Side-chain replacements in a minibinder against a GGDEF domain-containing protein

The binder covered a largely helical surface of a GGDEF domain-containing protein from Candidatus Nanopelagicaceae, where aromatic and aliphatic side chains lay among acidic residues and lysines. All structures and effects on binding described here were computed, and none was measured at the bench.

Target sequence: MNKYESVIDSIFLSNNGEIDLLTGAISPDRFDQIVKRDLAIAQRNSASISMISTAINLPQFFTDNQAVDPIEQQSLIENELVNLHFNLKSTFRQSDCICRVSKLGFWILLNGADKTTTDQLVERLIKELPNYITVGMSLWQQGESILDWYKRVDQIHFNNN

Starting binder sequence: SRERAKRILRRHGGISFYVYIVFKEEFGLDSEEYPTENEFLDALSDEDIDEVLEFLKDYKGEE

Predicted complex (target, then binder):
Amino acid sequence: MNKYESVIDSIFLSNNGEIDLLTGAISPDRFDQIVKRDLAIAQRNSASISMISTAINLPQFFTDNQAVDPIEQQSLIENELVNLHFNLKSTFRQSDCICRVSKLGFWILLNGADKTTTDQLVERLIKELPNYITVGMSLWQQGESILDWYKRVDQIHFNNN
Amino acid sequence: SRERAKRILRRHGGISFYVYIVFKEEFGLDSEEYPTENEFLDALSDEDIDEVLEFLKDYKGEE
Repeated sequence: MNKYESVIDSIFLSNNGEIDLLTGAISPDRFDQIVKRDLAIAQRNSASISMISTAINLPQFFTDNQAVDPIEQQSLIENELVNLHFNLKSTFRQSDCICRVSKLGFWILLNGADKTTTDQLVERLIKELPNYITVGMSLWQQGESILDWYKRVDQIHFNNN
Repeated sequence: SRERAKRILRRHGGISFYVYIVFKEEFGLDSEEYPTENEFLDALSDEDIDEVLEFLKDYKGEE
């Protein structure tokens, strides 16, 4: 059993069709609609589009934030998710979409961003965010299906727990 | 079974966005009220839960 399986299960994750109720990030259904639209435009224009993924690494988080009580652990994680979303909003443009994609993570859709631009943003995030936030990125490959791209992004953080 | 699917998801941090979109688009399993994972899985037919379980076993590397 994963050491944090029970506390992860307890973390609040719910939305109203538009926003995540904990953090205010874009809901999954709304985010998917935006990605589909932006990908169709990017494909037509042969333009770049990328995704940045962020997630809390719980072993590292609890090395830095001692808590033994499961209720305290849940509270610390949920507070950090709110803080993480706030920091992402302050880093990215108003037009950049931030979705809460899991109990512990957010994706940021970057319309018009090539590899160089995306790498610079990742570098900035690594410097500005706490060390327990893992950051990855994935460029959409021309002609790649949306689901294949989503799968590749989803797999960036498979081993965080 | 539903319990096994729930256990695989719990072990791996719950339903992620990619997994949700797979359920929605490939299995045709829309949510009207954005329920919890347990409520979503409990609403599935026995036939649908078998498909979901096979996907989760493959994608998450479970037995």

In the 63-residue starting design, the second helix set Phe17 against target Pro28, Phe31, Asp32, Val101, Trp107 and Tyr150, and Tyr18 against target Leu147, Tyr150, Lys151 and Asp154. Each variant was compared with the parent sequence, meaning the best design up to that point.

Glu26→Ala, in the binder's second helix, was expected to reduce affinity. Glutamate had rested against target Leu147, whereas alanine, probably too short to reach it, made no stable contact with the target.

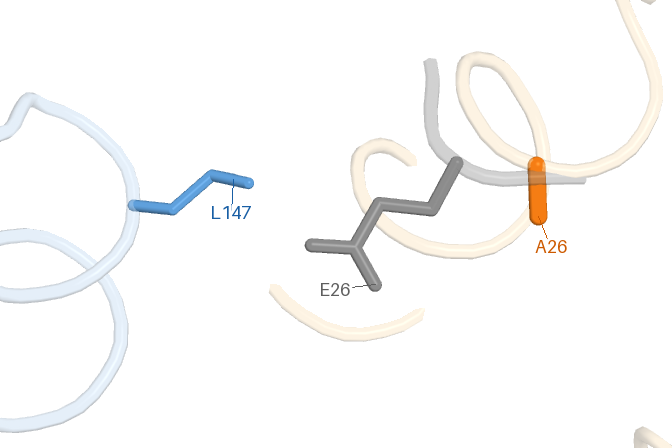
Glu26→Ala beside target Leu147, with the old side chain in gray, the new one in orange and the target in blue. The close-ups each come from a single predicted structure, whose polar contacts are dashed; the text counts only contacts that most of the models share.

Ile21→Met, in the same helix, was expected to enhance affinity and entered the parent sequence. Methionine kept the contacts with target Asp32 and Tyr150 but gave up Leu147. Elsewhere, binder Ser31 gained a hydrogen bond to target Asp29, and binder Glu37 no longer lay near the like charge of target Asp9. A flexible, unbranched side chain may have let the helix settle more comfortably.

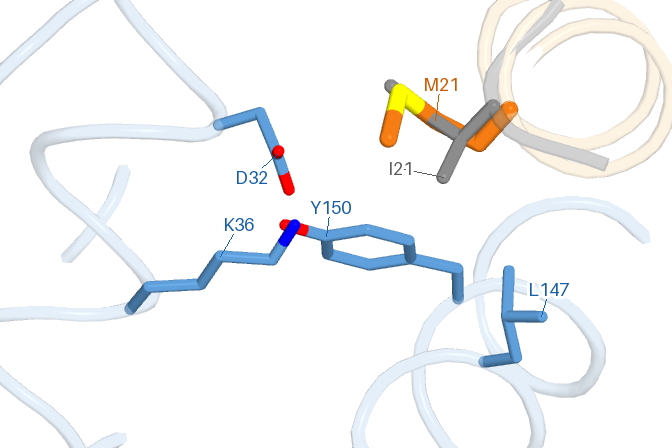
Ile21→Met with target Asp32, Lys36, Leu147 and Tyr150.

The loop replacement Ser16→Thr was predicted to reduce affinity. Threonine preserved the hydrogen bond to target Asp154 and added contact with Ser102, but the bond from binder Ser31 to target Asp29 disappeared. The extra methyl group may have been awkward to accommodate.

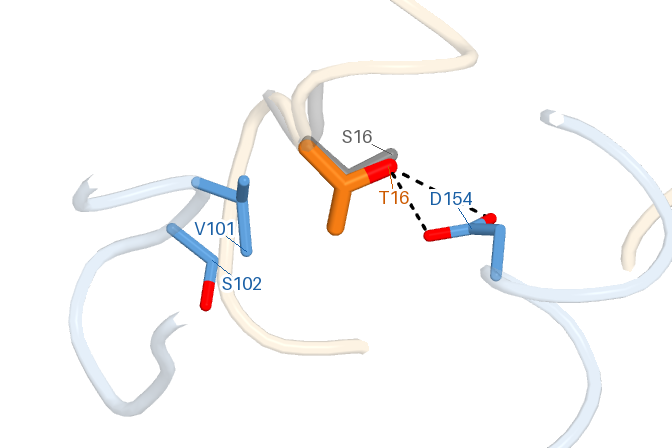
Ser16→Thr with target Val101, Ser102 and Asp154.

In the first helix, Arg10→Asn was expected to reduce affinity. Both residues lay against target Glu5 and Asp9, but the salt bridge to Asp9 became a hydrogen bond. New salt bridges from binder Lys6 and Arg11 to this acidic patch apparently did not compensate, and binder Glu25 also lost its pairing with target Lys36.

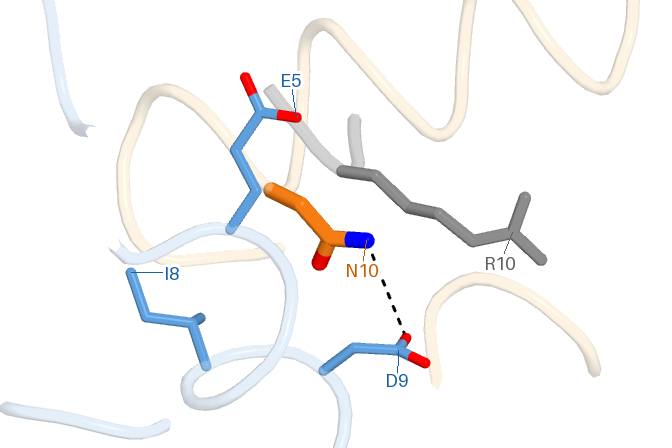
Arg10→Asn with target Glu5, Ile8 and Asp9.

Phe17→Tyr was expected to reduce affinity sharply. The ring stayed among the same hydrophobic residues, and tyrosine formed hydrogen bonds to the backbone of target Pro28 and Asp32. However, its main chain no longer bonded to that of target Val101, suggesting that making room for the hydroxyl displaced the residue.

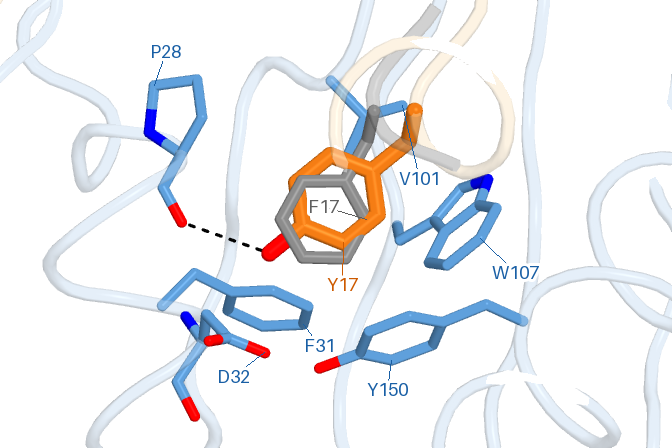
Phe17→Tyr with target Pro28, Phe31, Asp32, Val101, Trp107 and Tyr150.

At the same position, Phe17→Leu was predicted to reduce affinity. Leucine retained the main-chain bond to target Val101 and most of the packing, but lost contact with target Asp32. The smaller aliphatic group probably filled this pocket less completely than a phenyl ring.

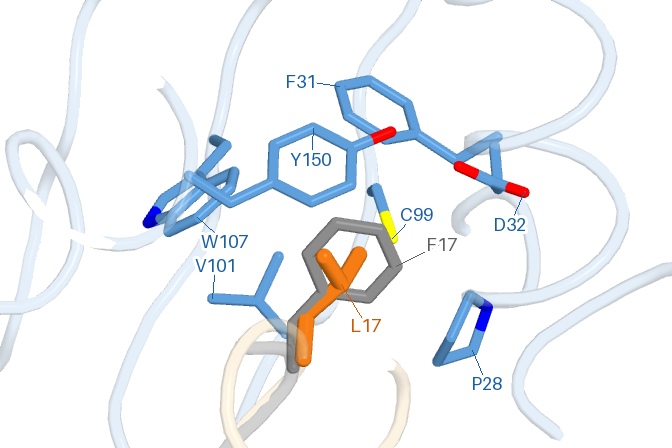
Phe17→Leu with target Pro28, Phe31, Asp32, Cys99, Val101, Trp107 and Tyr150.

For Ser16→Arg, a large reduction in affinity was expected. Arginine turned the hydrogen bond with target Asp154 into a salt bridge and reached Phe158, but the binder shifted on the surface. Binder Tyr18 parted from target Leu147, and binder Tyr59 from target Lys151. As with threonine, added bulk appeared to outweigh a new local contact.

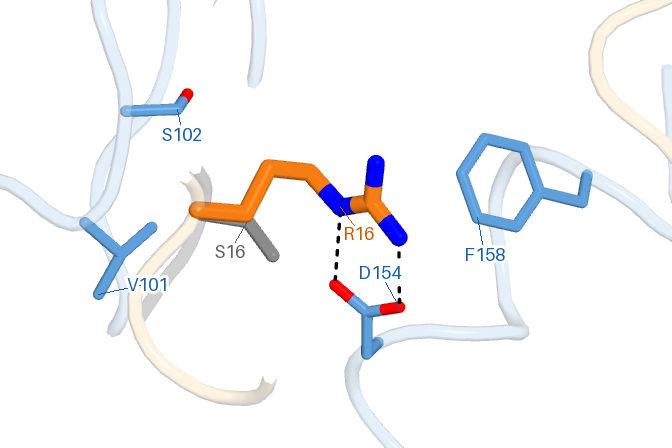
Ser16→Arg with target Val101, Ser102, Asp154 and Phe158.

Met21→Phe was expected to reduce affinity greatly. The ring added target Pro28 to the existing contacts with Asp32 and Tyr150, while binder Phe17 lost both its contact with target Asp32 and its main-chain bond to Val101. The neighbouring rings may have competed for space.

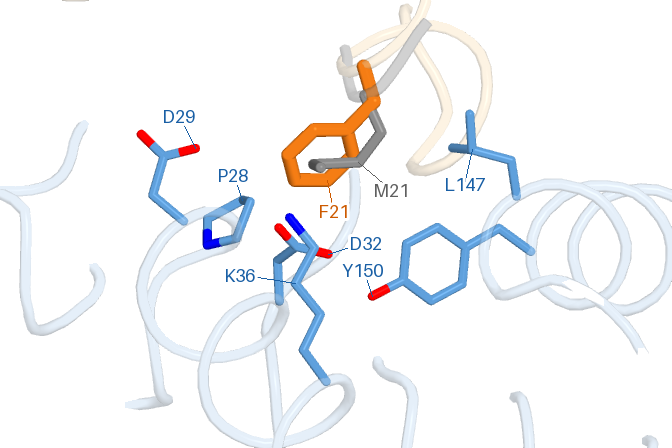
Met21→Phe with target Pro28, Asp29, Asp32, Lys36, Leu147 and Tyr150.

With Met21→Leu, predicted affinity fell steeply. Leucine touched target Tyr150 but not Asp32, the binder moved, and the salt bridge from binder Glu25 to target Lys36 broke. Together with isoleucine and phenylalanine, this suggested that hydrophobicity alone was insufficient and that an unbranched chain fitted best.

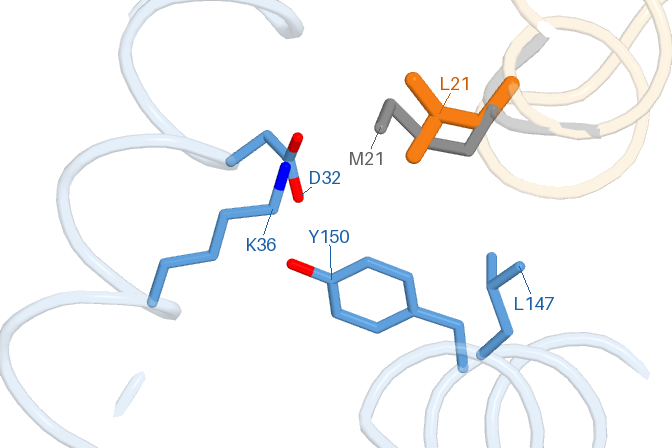
Met21→Leu with target Asp32, Lys36, Leu147 and Tyr150.

Glu26→Arg was expected to reduce affinity substantially. Glutamate only grazed target Leu147 in the parent sequence, and arginine found no lasting partner. The adjacent binder Glu25 lost its salt bridge to target Lys36, so the charge reversal may have acted indirectly, although the contacts did not fully explain so large an effect.

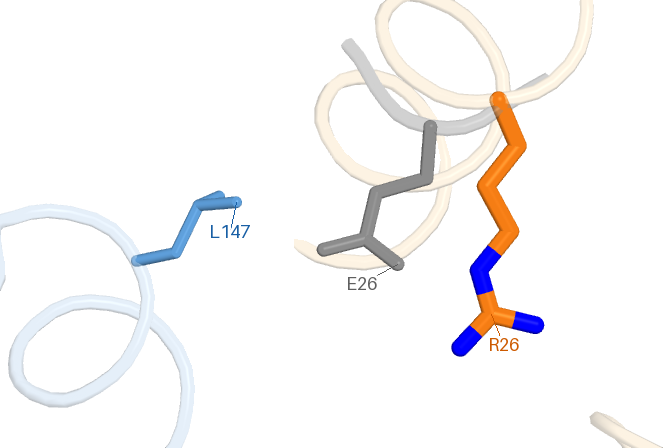
Glu26→Arg with target Leu147.

The second-helix replacement Tyr18→Phe was predicted to reduce affinity strongly. Phenylalanine still lay against target Leu147, Tyr150, Lys151 and Asp154. The result implied that the hydroxyl mattered, but no hydrogen bond from it had been identified, and the local contacts offered no explanation.

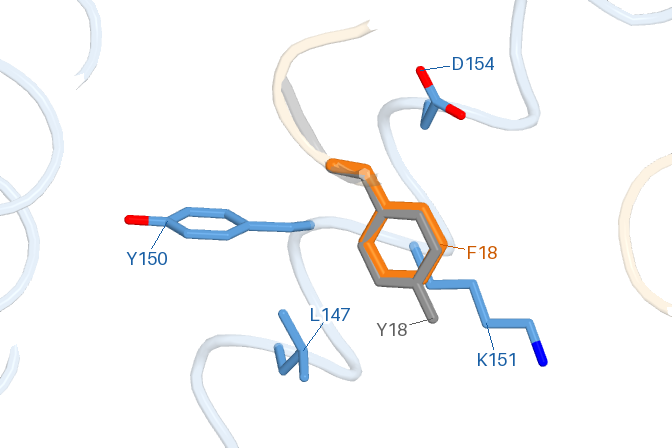
Tyr18→Phe with target Leu147, Tyr150, Lys151 and Asp154.

Arg10→Glu was expected to reduce affinity severely. The salt bridge to target Asp9 gave way to a carboxylate close to both Glu5 and Asp9 of the target. Repulsion from this acidic patch would explain why glutamate fared worse than neutral asparagine.

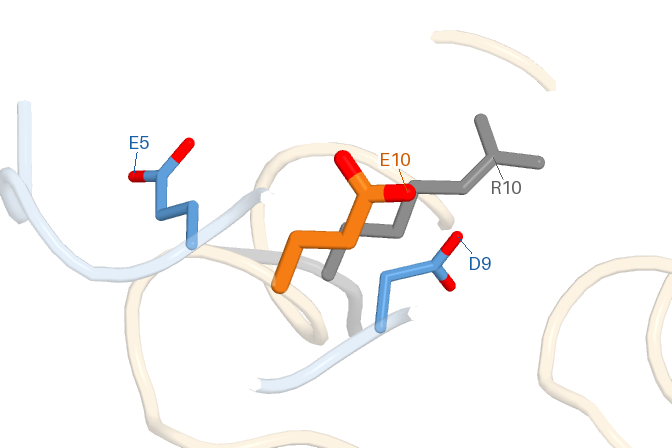
Arg10→Glu with target Glu5 and Asp9.

For Phe17→Trp, the expected loss of affinity was large. The binder could no longer be placed reliably on the target, so no new contacts could be assigned. The indole was plausibly too big for the pocket that had held phenylalanine.

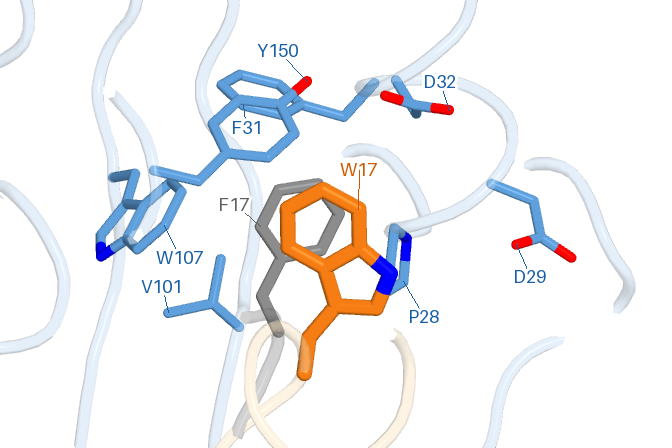
Phe17→Trp with target Pro28, Asp29, Phe31, Asp32, Val101, Trp107 and Tyr150.

Tyr20→Arg, in the second helix, was expected to reduce affinity. Tyrosine had leaned on target Pro28 and formed a hydrogen bond to Asp29, and arginine kept only the Pro28 contact. Despite its complementary charge, it made no salt bridge to the aspartate, perhaps because its length was unsuitable.

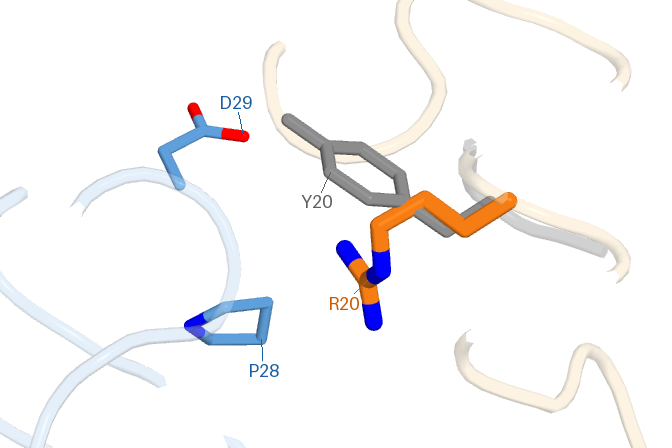
Tyr20→Arg with target Pro28 and Asp29.

In the loop after the first helix, Gly13→Asn was predicted to reduce affinity greatly. Glycine had only brushed target Ile8 and Lys103, whereas asparagine met target Leu104. That exchange did not explain the loss, though the loop may have needed a backbone conformation most accessible to glycine.

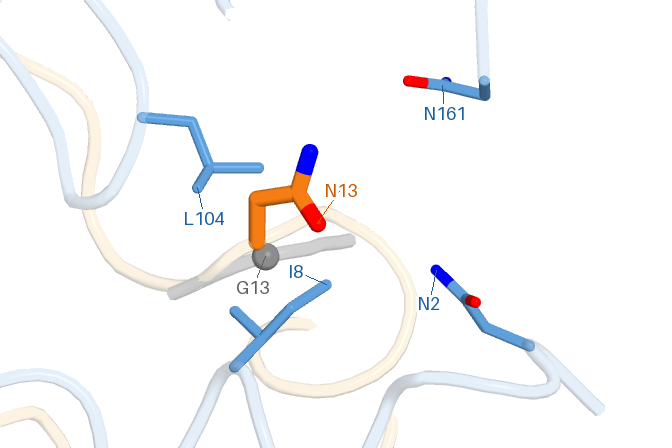
Gly13→Asn with target Asn2, Ile8, Leu104 and Asn161.

Tyr18→Asp was expected to reduce affinity sharply, and no dependable binding arrangement emerged. The replacement removed the ring that had spanned target Leu147, Tyr150, Lys151 and Asp154. A short carboxylate probably could not cover that surface and may have been repelled by the target aspartate.

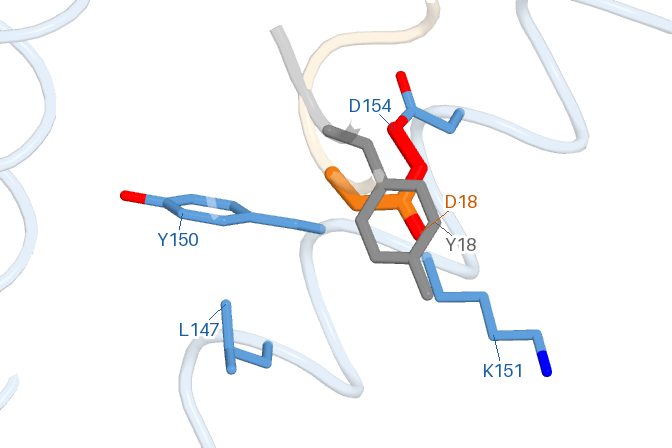
Tyr18→Asp with target Leu147, Tyr150, Lys151 and Asp154.

Tyr20→His was expected to enhance affinity and was carried into the parent sequence. Histidine gave up target Pro28 but kept the hydrogen bond to Asp29, the reverse of arginine, suggesting that this bond mattered more than the packing. Binder Arg11 and Glu26 also settled against target Glu5 and Leu147, respectively, although binder Asp30 approached the like charge of target Asp29. The bond from binder Ser31 to that aspartate was lost, so it was apparently dispensable.

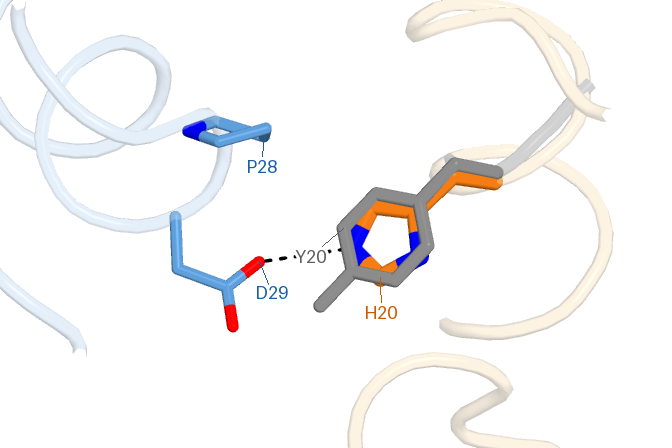
Tyr20→His with target Pro28 and Asp29.

Lys60→His, in the fourth helix, was expected to leave affinity essentially unchanged and was not retained. Both side chains made only glancing contact with target Phe158, consistent with a position at the edge of the interface.

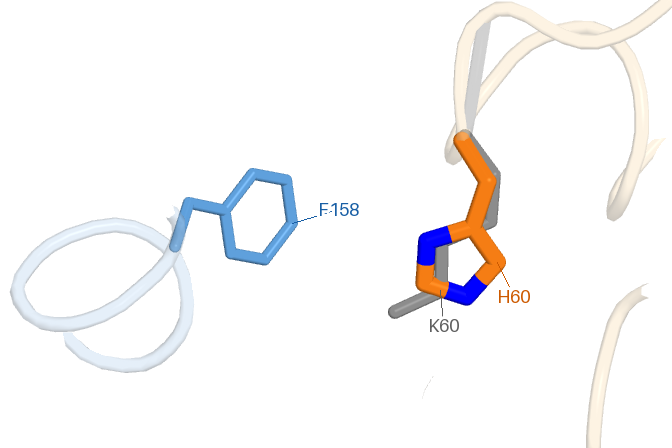
Lys60→His with target Phe158.

The best design combined Ile21→Met and Tyr20→His. Its interface was modelled with confidence, and its affinity was expected to be greatly enhanced over that of the starting design.

Final binder sequence: SRERAKRILRRHGGISFYVHMVFKEEFGLDSEEYPTENEFLDALSDEDIDEVLEFLKDYKGEE

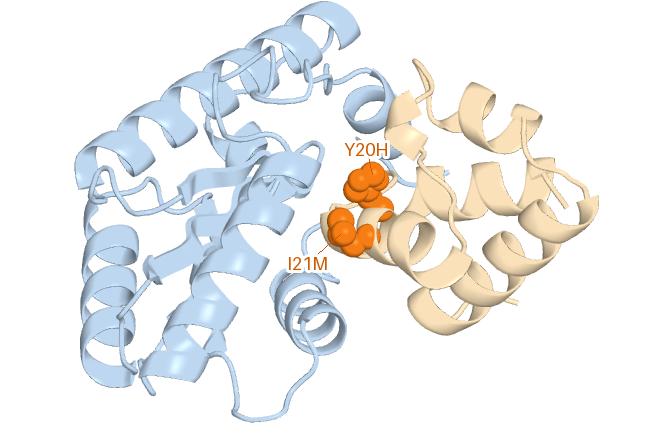
The final complex, with the target in pale blue, the binder in pale orange and the side chains from Ile21→Met and Tyr20→His as orange spheres.

Overall, the predictions favored an interface carried by the binder's second helix. Position 17 called for phenylalanine in the pocket around target Phe31, Trp107 and Tyr150, with its main chain bonded to target Val101, and position 18 for tyrosine along the target helix bearing Leu147 and Asp154. Position 20 did best with a compact hydrogen-bonding partner for target Asp29, and position 21 with flexible methionine against target Asp32 and Tyr150. Binder Lys24, Glu25 and Tyr59 made polar contacts with target Asp29, Lys36 and Asp154, respectively, but were never varied.

Around this core, the predictions favored keeping the binder's small loop residues Gly13 and Ser16, and Glu26 beside target Leu147. They also preferred binder Arg10 near the acidic patch, although it was not among the contacts of the final model. They disfavored extra bulk in the loop, a larger or non-aromatic residue at position 17, loss of the hydroxyl or ring at 18, arginine at 20, branched or aromatic side chains at 21, and removal or reversal of the charges at 10 and 26.